The target was a small ubiquitin-related modifier (SUMO) from Streptophyta.

Target sequence: MSGAAIGEEEKKSANDQSDHINLKVKSQDGNEVFFRIKRSTQLKKLMKAYCDRLSVNFNAIAFLFDDCRLKAEQTPDELEMEDGDEIDAMLHQTGGTTL

Starting binder sequence: SPEAERLLREIISLMREYRREVDKAREAGNFTAIRPRIDRIVQQLMEKMSQYARVAGKKFPKTPYVPVYEENDEEIFEDLYRDLARMVRQLQQ

Co-folded model of the target and the binder:
């Protein structure tokens, strides 16, 4: 008879309780930035926040999820993203300059 | 050390400032105006916690998630506060 221990762990399921998820954006050089975003927010806001943080042009970075190019108007919900998912940030190919 | 104690007091003061800004925004029903203030507070917190870690010989904790702001999103500020509070606890270990 154990009346002193209350073993109620009311841990919320991430899927049931969270309108927000955390996403990792990983660059080619191994740099990582972790974002927290509402599932219904267009990813362009994440993309802009990433580019602003790195001081690069918005159009200089291609964002990939599951090997597919992300579009600015897509949302985490539309892509069925889950907490902890990774987005790859790739510089546009600019190799082969005449310099 | 006296420098570490001063830095910790400044960190705690900034955490209280953060809480006050969010509470005021909630009462006003407008979270857009506090975004630059919150960004400034977080920048100052990162700077002071980095200094504290060096002075106290502690490993710097994982940085908080960067918020992606959305209209009518109060919860993002509470989540960020929780991350910052976790960092402070880890530095005091």
């Amino acid at each position: 008879m154990s009346g002193a221990a209350i073993g109620e762990e009311e841990k919320k399921s991430a899927n049931d309780q969270s309108d927000h998820i955390n996403l990792k954006v990983k660059s080619q050089d191994g740099n990582e930035v972790f974002f927290r975003i509402k599932r219904s927010t267009q990813l362009k806001k994440l993309m802009k926040a990433y580019c602003d943080r790195l001081s690069v042009n918005f159009n200089a970075i291609a964002f990939l999820f599951d090997d597919c190019r992300l579009k600015a108007e897509q949302t985490p919900d539309e892509l069925e993203m889950e907490d902890g998912d990774e987005i790859d940030a790739m510089l546009h190919q600019t190799g082969g300059t005449t310099l | 050390s006296p420098e570490a104690e001063r830095l910790l007091r400044e960190i705690i003061s900034l955490m209280r400032e953060y809480r006050r800004e969010v509470d005021k925004a909630r009462e006003a029903g407008n979270f857009t105006a506090i975004r630059p203030r919150i960004d400034r507070i977080v920048q100052q917190l990162m700077e002071k916690m980095s200094q504290y870690a060096r002075v106290a010989g502690k490993k710097f904790p994982k940085t908080p998630y960067v918020p992606v702001y959305e209209e009518n999103d109060e919860e993002i500020f509470e989540d960020l506060y929780r991350d910052l509070a976790r960092m402070v606890r880890q530095l005091q270990q």

All structures and binding outcomes here were predicted, and none was measured in an experiment.

## Mutant 1

Changing binder valine 68 to glutamine and glutamate 70 to threonine gave a mutant that greatly underperformed in silico and could not be docked reliably. In the binder's loop, Val68 had nestled against target Phe35, Ile37, Lys45 and Leu46, while Glu70 hydrogen-bonded to target Thr41 and formed a salt bridge with Lys45. A polar group in that greasy patch and the lost charge were both plausible causes. The starting binder remained the best design so far.

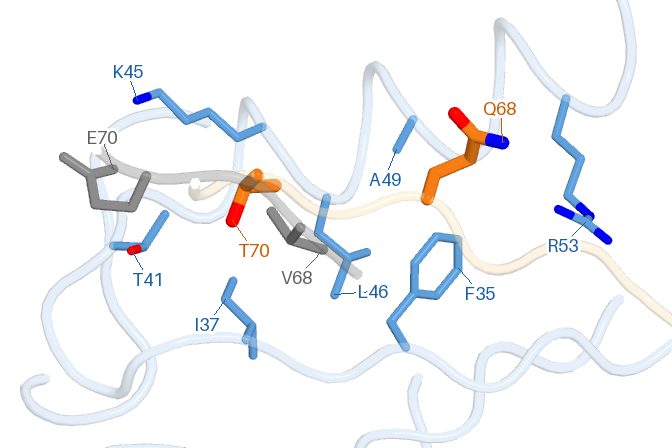
Valine 68 to glutamine and glutamate 70 to threonine, overlaid on the earlier pose near target Phe35, Ile37 and Lys45, with old side chains gray, new ones orange and target residues blue. The close-ups each come from a single predicted structure, whose polar contacts are dashed; the text counts only contacts that most of the models share.

## Mutant 2

Aspartate 73 to tyrosine and aspartate 79 to threonine made the binder far less likely to bind, by the model. In its third helix, Asp73 had hydrogen-bonded to target His20, and Asp79 had paired with target Arg36. Neither replacement could supply a negative charge, and no dependable pose emerged.

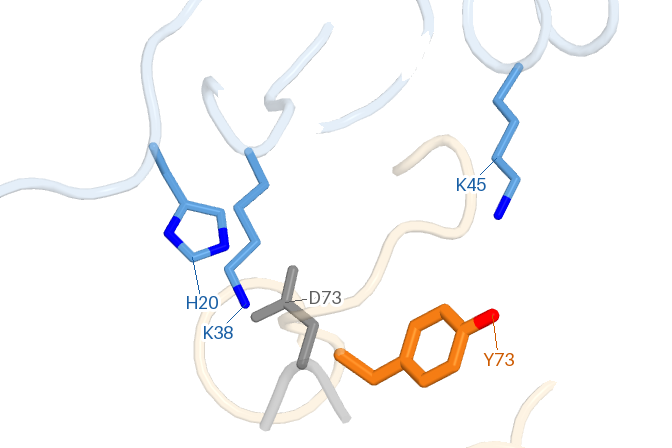
Aspartate 73 to tyrosine, overlaid on the earlier pose near target His20 and Lys38.

## Mutant 3

With glutamate 75 to glutamine and isoleucine 76 to lysine, the binder underperformed badly in silico. Both original helix residues had rested on target His20, and Ile76 also on target Arg36. The pose became uncertain, perhaps because the edits added net positive charge beside that arginine.

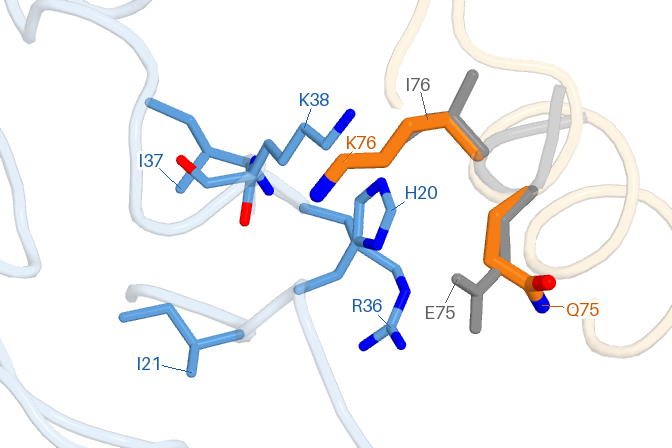
Glutamate 75 to glutamine and isoleucine 76 to lysine, overlaid on the earlier pose near target His20 and Arg36.

## Mutant 4

Valine 66 to asparagine and glutamate 70 to leucine left the binder much less likely to bind, by the model. Its strand residue Val66 had made backbone hydrogen bonds with target Phe34 and Arg36, but Asn66 held no lasting contact. Binder Val68 now bonded to Phe34, and Leu70 took Val68's former place against target Phe35, Ile37 and Leu46. The strand had apparently slipped by two residues, possibly because leucine competed for the hydrophobic patch.

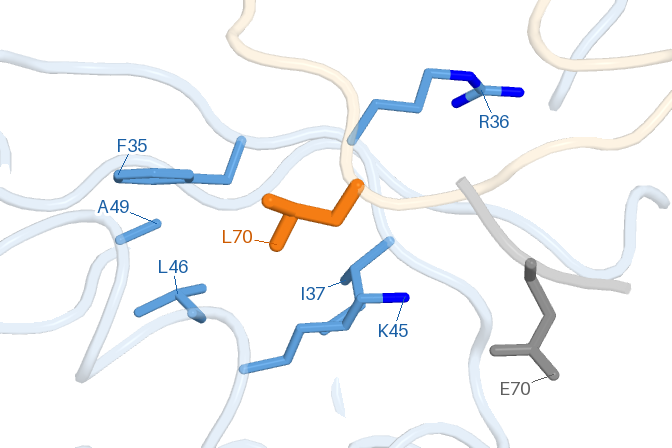
Glutamate 70 to leucine near target Phe35, Ile37 and Leu46, with the old binder overlaid on the new pose.

## Mutant 5

The edits valine 68 to lysine and glutamate 70 to glutamine underperformed by a wide margin in silico, leaving the binder's placement unresolved. They put a charge at a hydrophobic contact and removed the acidic partner of target Lys45, either of which could have been costly.

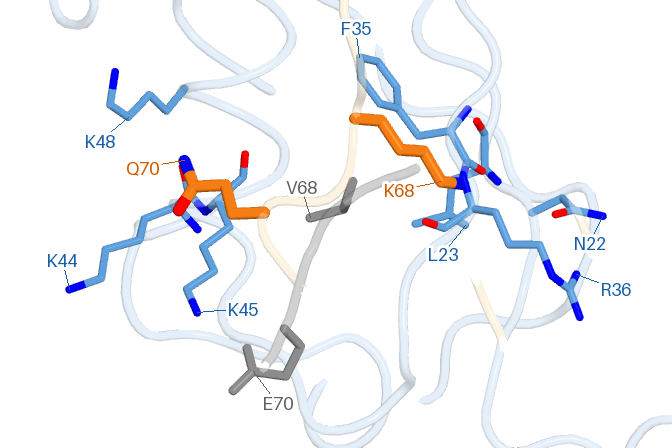
Valine 68 to lysine and glutamate 70 to glutamine, overlaid on the earlier pose near target Phe35, Arg36 and Lys45.

## Mutant 6

Valine 66 to glycine and aspartate 79 to glutamate performed about as well in silico as the best design so far. Binder Gly66 lost the packing on target Phe35 but kept the backbone bonds, which need no side chain. Glu79 preserved the salt bridge to target Arg36 and reached His20. New packing by binder Thr63 may have offset contacts lost by Tyr65 and Glu70. Neither edit was kept.

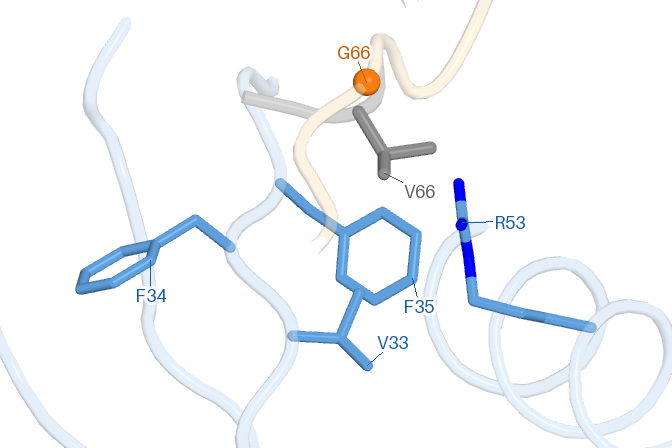
Valine 66 to glycine beside target Val33, Phe34, Phe35 and Arg53.

## Mutant 7

After lysine 62 to arginine and aspartate 73 to leucine, the model judged binding far less likely and found no trustworthy pose. The binder's loop residue Lys62 had made no persistent contact, so suspicion fell on Leu73, whose side chain could not hydrogen-bond to target His20.

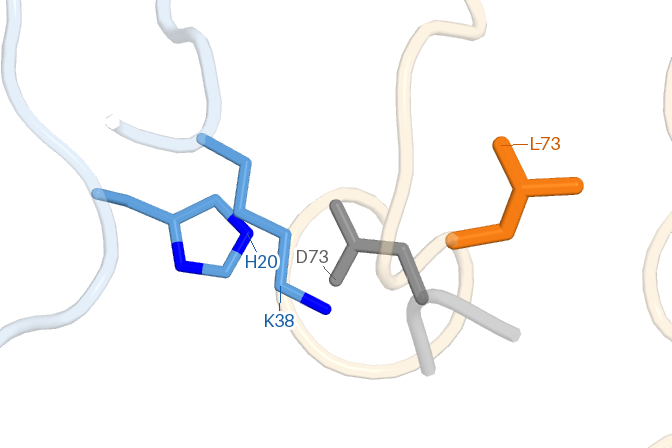
Aspartate 73 to leucine, overlaid on the earlier pose near target His20 and Lys38.

## Mutant 8

Lysine 62 to valine with aspartate 73 to tryptophan underperformed severely in silico. Docking was again uncertain. A bulky ring may have been a poor substitute for the small acid beside target His20, although the edit at binder position 62 could not be excluded.

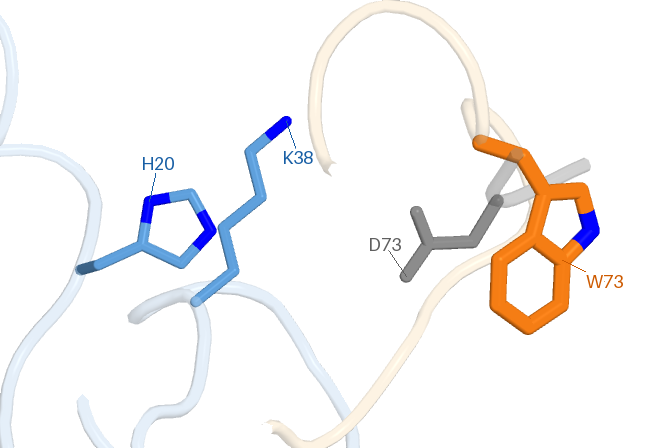
Aspartate 73 to tryptophan near target His20 and Lys38.

## Mutant 9

The mutant carrying tyrosine 69 to histidine and glutamate 75 to valine was much less likely to bind, by the model, and had no reliable pose. Binder Tyr69 had only grazed target Lys45, while Glu75 lay against target His20. Valine removed a charge and generally suits helices poorly, but these modest contacts did not explain so large a drop.

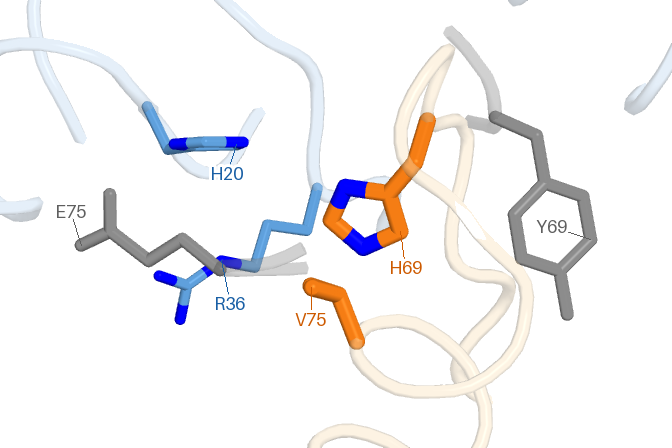
Tyrosine 69 to histidine and glutamate 75 to valine near target His20 and Arg36.

## Mutant 10

Proline 67 to aspartate and glutamate 70 to arginine underperformed heavily in silico, yielding no credible complex. Binder Pro67 had just brushed target Arg36, though its rigid ring may have shaped the strand. Arg70 replaced the attraction to target Lys45 with probable repulsion.

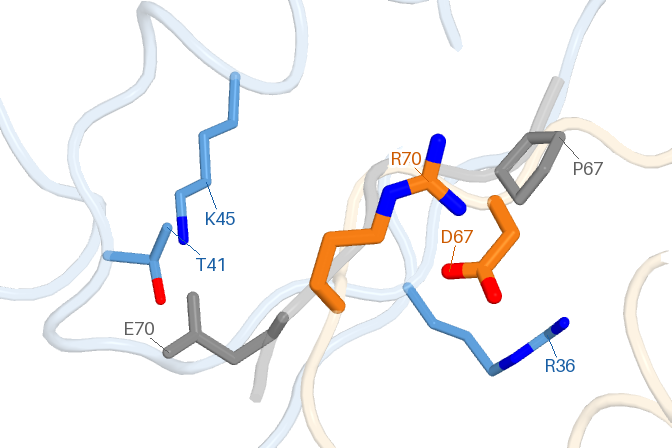
Proline 67 to aspartate and glutamate 70 to arginine near target Arg36, Thr41 and Lys45.

## Mutant 11

Valine 68 to isoleucine and glutamate 75 to tyrosine made binding far less likely, by the model. Yet binder Ile68 kept valine's contacts, and Tyr75 lay against target Gln17 and His20 and hydrogen-bonded to Arg36. Binder Tyr65 lost its packing on target Phe35, but the contacts offered no clear account of the decline.

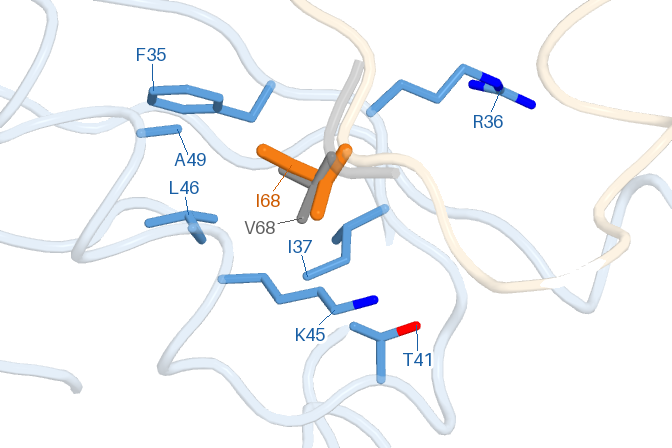
Valine 68 to isoleucine among target Phe35, Ile37, Lys45 and Leu46.

## Mutant 12

Pairing valine 68 to glutamine with aspartate 73 to serine produced a mutant that greatly underperformed in silico. Its pose was undetermined. As in mutant 1, glutamine probably suited the target's hydrophobic patch poorly, while serine removed the acid beside target His20.

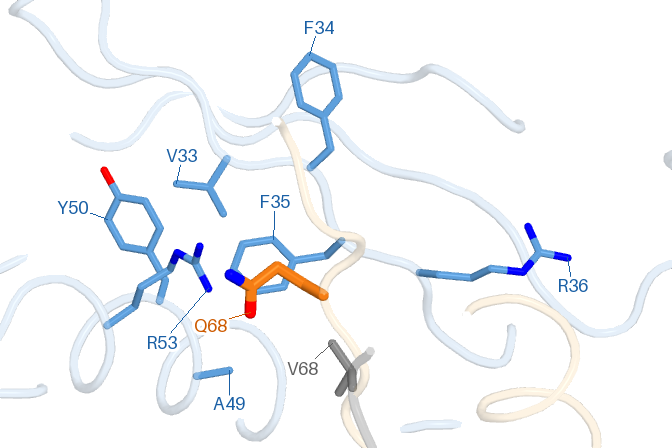
Valine 68 to glutamine, overlaid on the earlier pose near target Phe34, Phe35 and Arg36.

## Mutant 13

With glutamate 70 to arginine and aspartate 73 to glutamate, the binder was much less likely to bind, by the model, and found no settled position. Arginine again put a positive charge where target Lys45 had met an acid, so the milder lengthening at binder position 73 could not be judged separately.

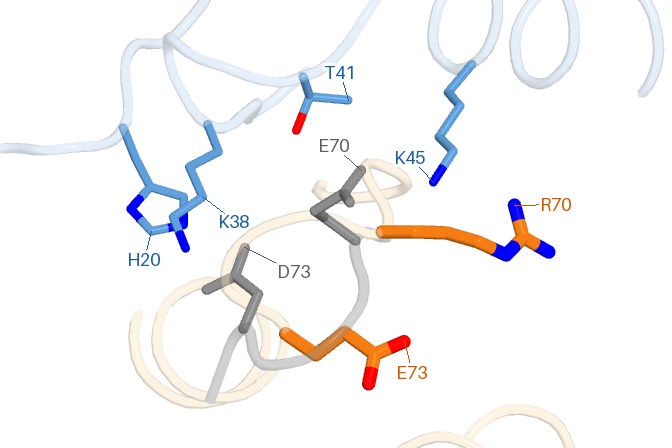
Glutamate 70 to arginine and aspartate 73 to glutamate, overlaid on the earlier pose near target His20, Thr41 and Lys45.

## Mutant 14

Valine 66 to tyrosine and valine 68 to tryptophan underperformed drastically in silico. Both valines had packed against target Phe35, and two large rings may have crowded the binder's strand away from the target's. No convincing pose remained.

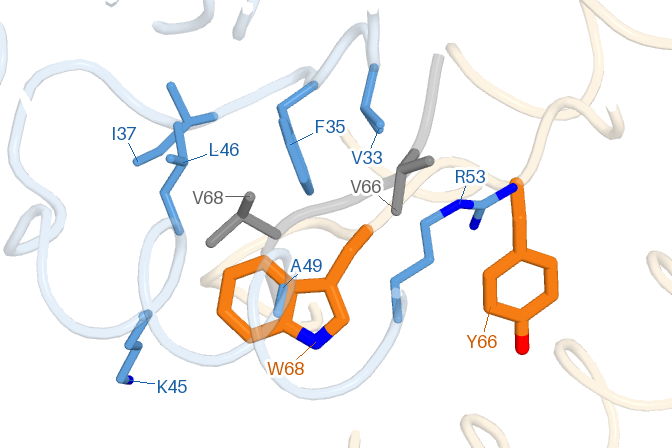
Valine 66 to tyrosine and valine 68 to tryptophan, overlaid on the earlier pose near target Phe35, Leu46 and Arg53.

## Mutant 15

The model rated glutamate 70 to lysine with glutamate 75 to tyrosine far less likely to bind, and could not place the mutant securely. Binder Tyr75 had allowed a pose in mutant 11, which suggested that charge reversal near target Lys45 contributed. The starting binder was still the best design so far.

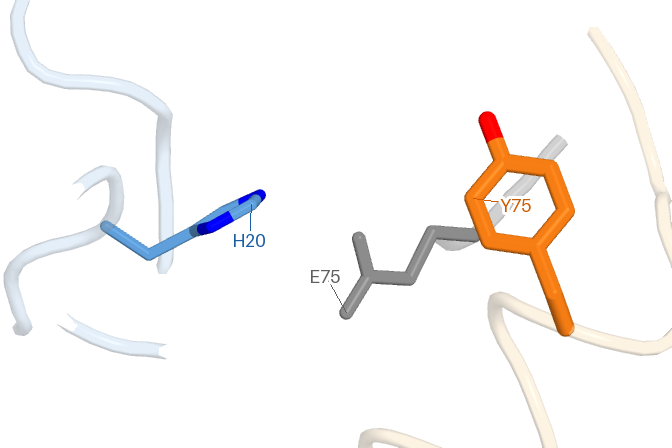
Glutamate 75 to tyrosine beside target His20.

## Mutant 16

Valine 55 to alanine and valine 66 to arginine outperformed the starting binder in silico. Position 55, in the binder's second helix, made no lasting target contact with either residue. Arg66 kept the backbone bonds and lay against target Phe35 and Arg53, despite the latter's like charge.

The pose shifted, bringing binder Thr63 against target Glu32 and Val33, while the Glu70 salt bridge to target Lys45 and the Asp73 hydrogen bond to target His20 disappeared. Longer contact along the target's strand may have outweighed those losses. Both edits were carried forward into the new best design so far.

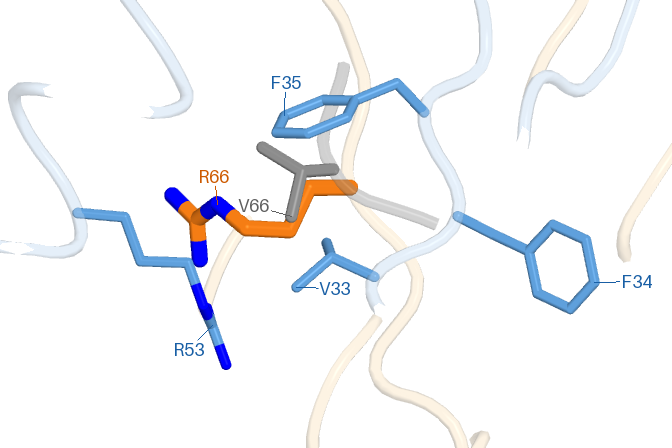
Valine 66 to arginine beside target Val33, Phe34, Phe35 and Arg53.

## Mutant 17

Adding glutamine 43 to aspartate and aspartate 83 to glutamate made the binder more likely to bind, by the model, than mutant 16. Binder position 43 had no sustained target contact before or after. In the third helix, Glu83 retained aspartate's hydrogen bond to target Asn22 and salt bridge to Arg36.

Binder Pro61 gained packing on target Phe34 and Tyr65 a hydrogen bond to Asn22, while Thr63 lost its bond to target Glu32. The longer acid may have let the binder settle more comfortably, but neither edit was tested alone. This mutant became the best design so far.

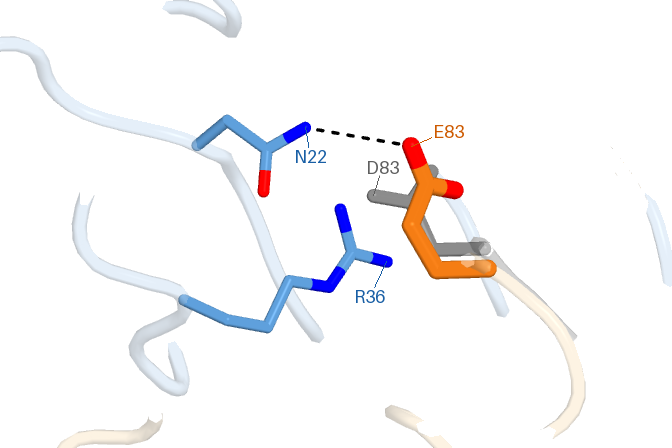
Aspartate 83 to glutamate beside target Asn22 and Arg36.

## Mutant 18

Arginine 66 to valine and isoleucine 76 to methionine greatly underperformed mutant 17 in silico. Binder Val66 kept the backbone bonds and removed the like charge near target Arg53, while Met76 packed more fully on target His20 and Arg36. The original Glu70 salt bridge and Asp73 hydrogen bond returned, but binder Pro61 lost target Phe34, and Thr63 lost Glu32 and Val33. This roughly reversed the trade in mutant 16, suggesting that the extended contact mattered more. Both edits were dropped.

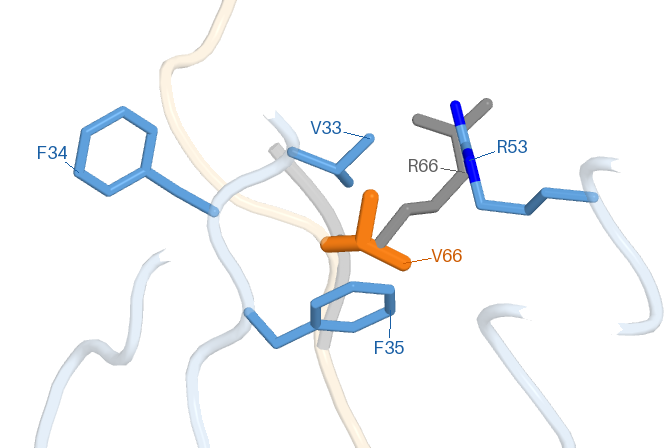
Arginine 66 to valine beside target Val33, Phe34, Phe35 and Arg53.

## Mutant 19

Proline 64 to threonine and isoleucine 76 to leucine left the binder about as likely to bind, by the model, as mutant 17. In the binder's loop, Thr64 kept proline's backbone bond to target Phe34 and added packing on Val33 and a hydrogen bond to Arg53. These gains may have balanced the packing lost by binder Pro61 and Thr63. Leu76, like isoleucine, only skimmed the target. The edits were not retained.

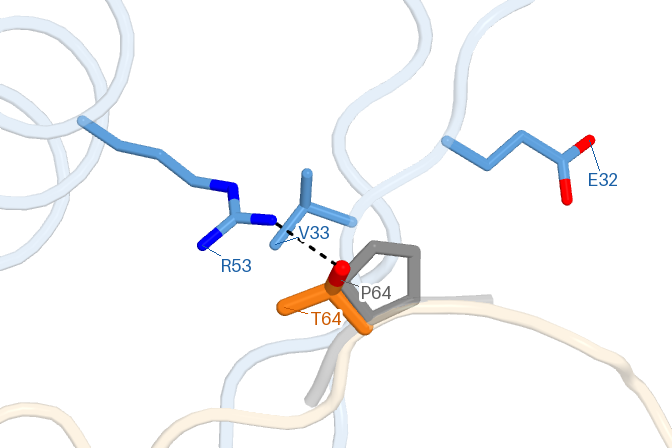
Proline 64 to threonine beside target Glu32, Val33 and Arg53.

## What the predictions favored

The best design overall was mutant 17, which carried Asp43, Ala55, Arg66 and Glu83. It outperformed the starting binder in silico, and its interface was predicted with confidence.

Final binder sequence: SPEAERLLREIISLMREYRREVDKAREAGNFTAIRPRIDRIVDQLMEKMSQYARAAGKKFPKTPYRPVYEENDEEIFEDLYRELARMVRQLQQ

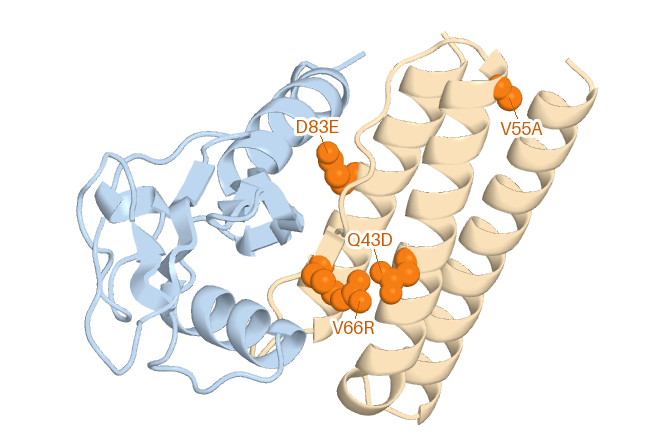
The final complex, with the target pale blue, the binder pale orange and the side chains that differ from the start as orange spheres.

The predictions favored a binder strand paired with the target's, through backbone bonds from positions 64, 66 and 68 to target Phe34 and Arg36. Binder Pro61 and Thr63 extended the contact over target Glu32 to Phe34, and Tyr65 bonded to target Asn22. Position 66 did best with arginine and tolerated glycine, whereas position 68 did best with a compact, hydrophobic valine against target Phe35, Ile37 and Leu46.

Around this core, the model favored acids on the binder: Glu70 by target Thr41 and Lys45, Asp73 near His20, Glu75 against His20 and Lys38, and aspartate or glutamate at 79 and 83 for Arg36. Isoleucine or leucine served at 76.

The changes to avoid were polar or bulky residues at binder position 68, positive charge or a competing hydrophobic residue at 70, and removal of the acids at 73, 75 and 79. Because every edit came with a partner, these preferences were inferences from patterns across mutants.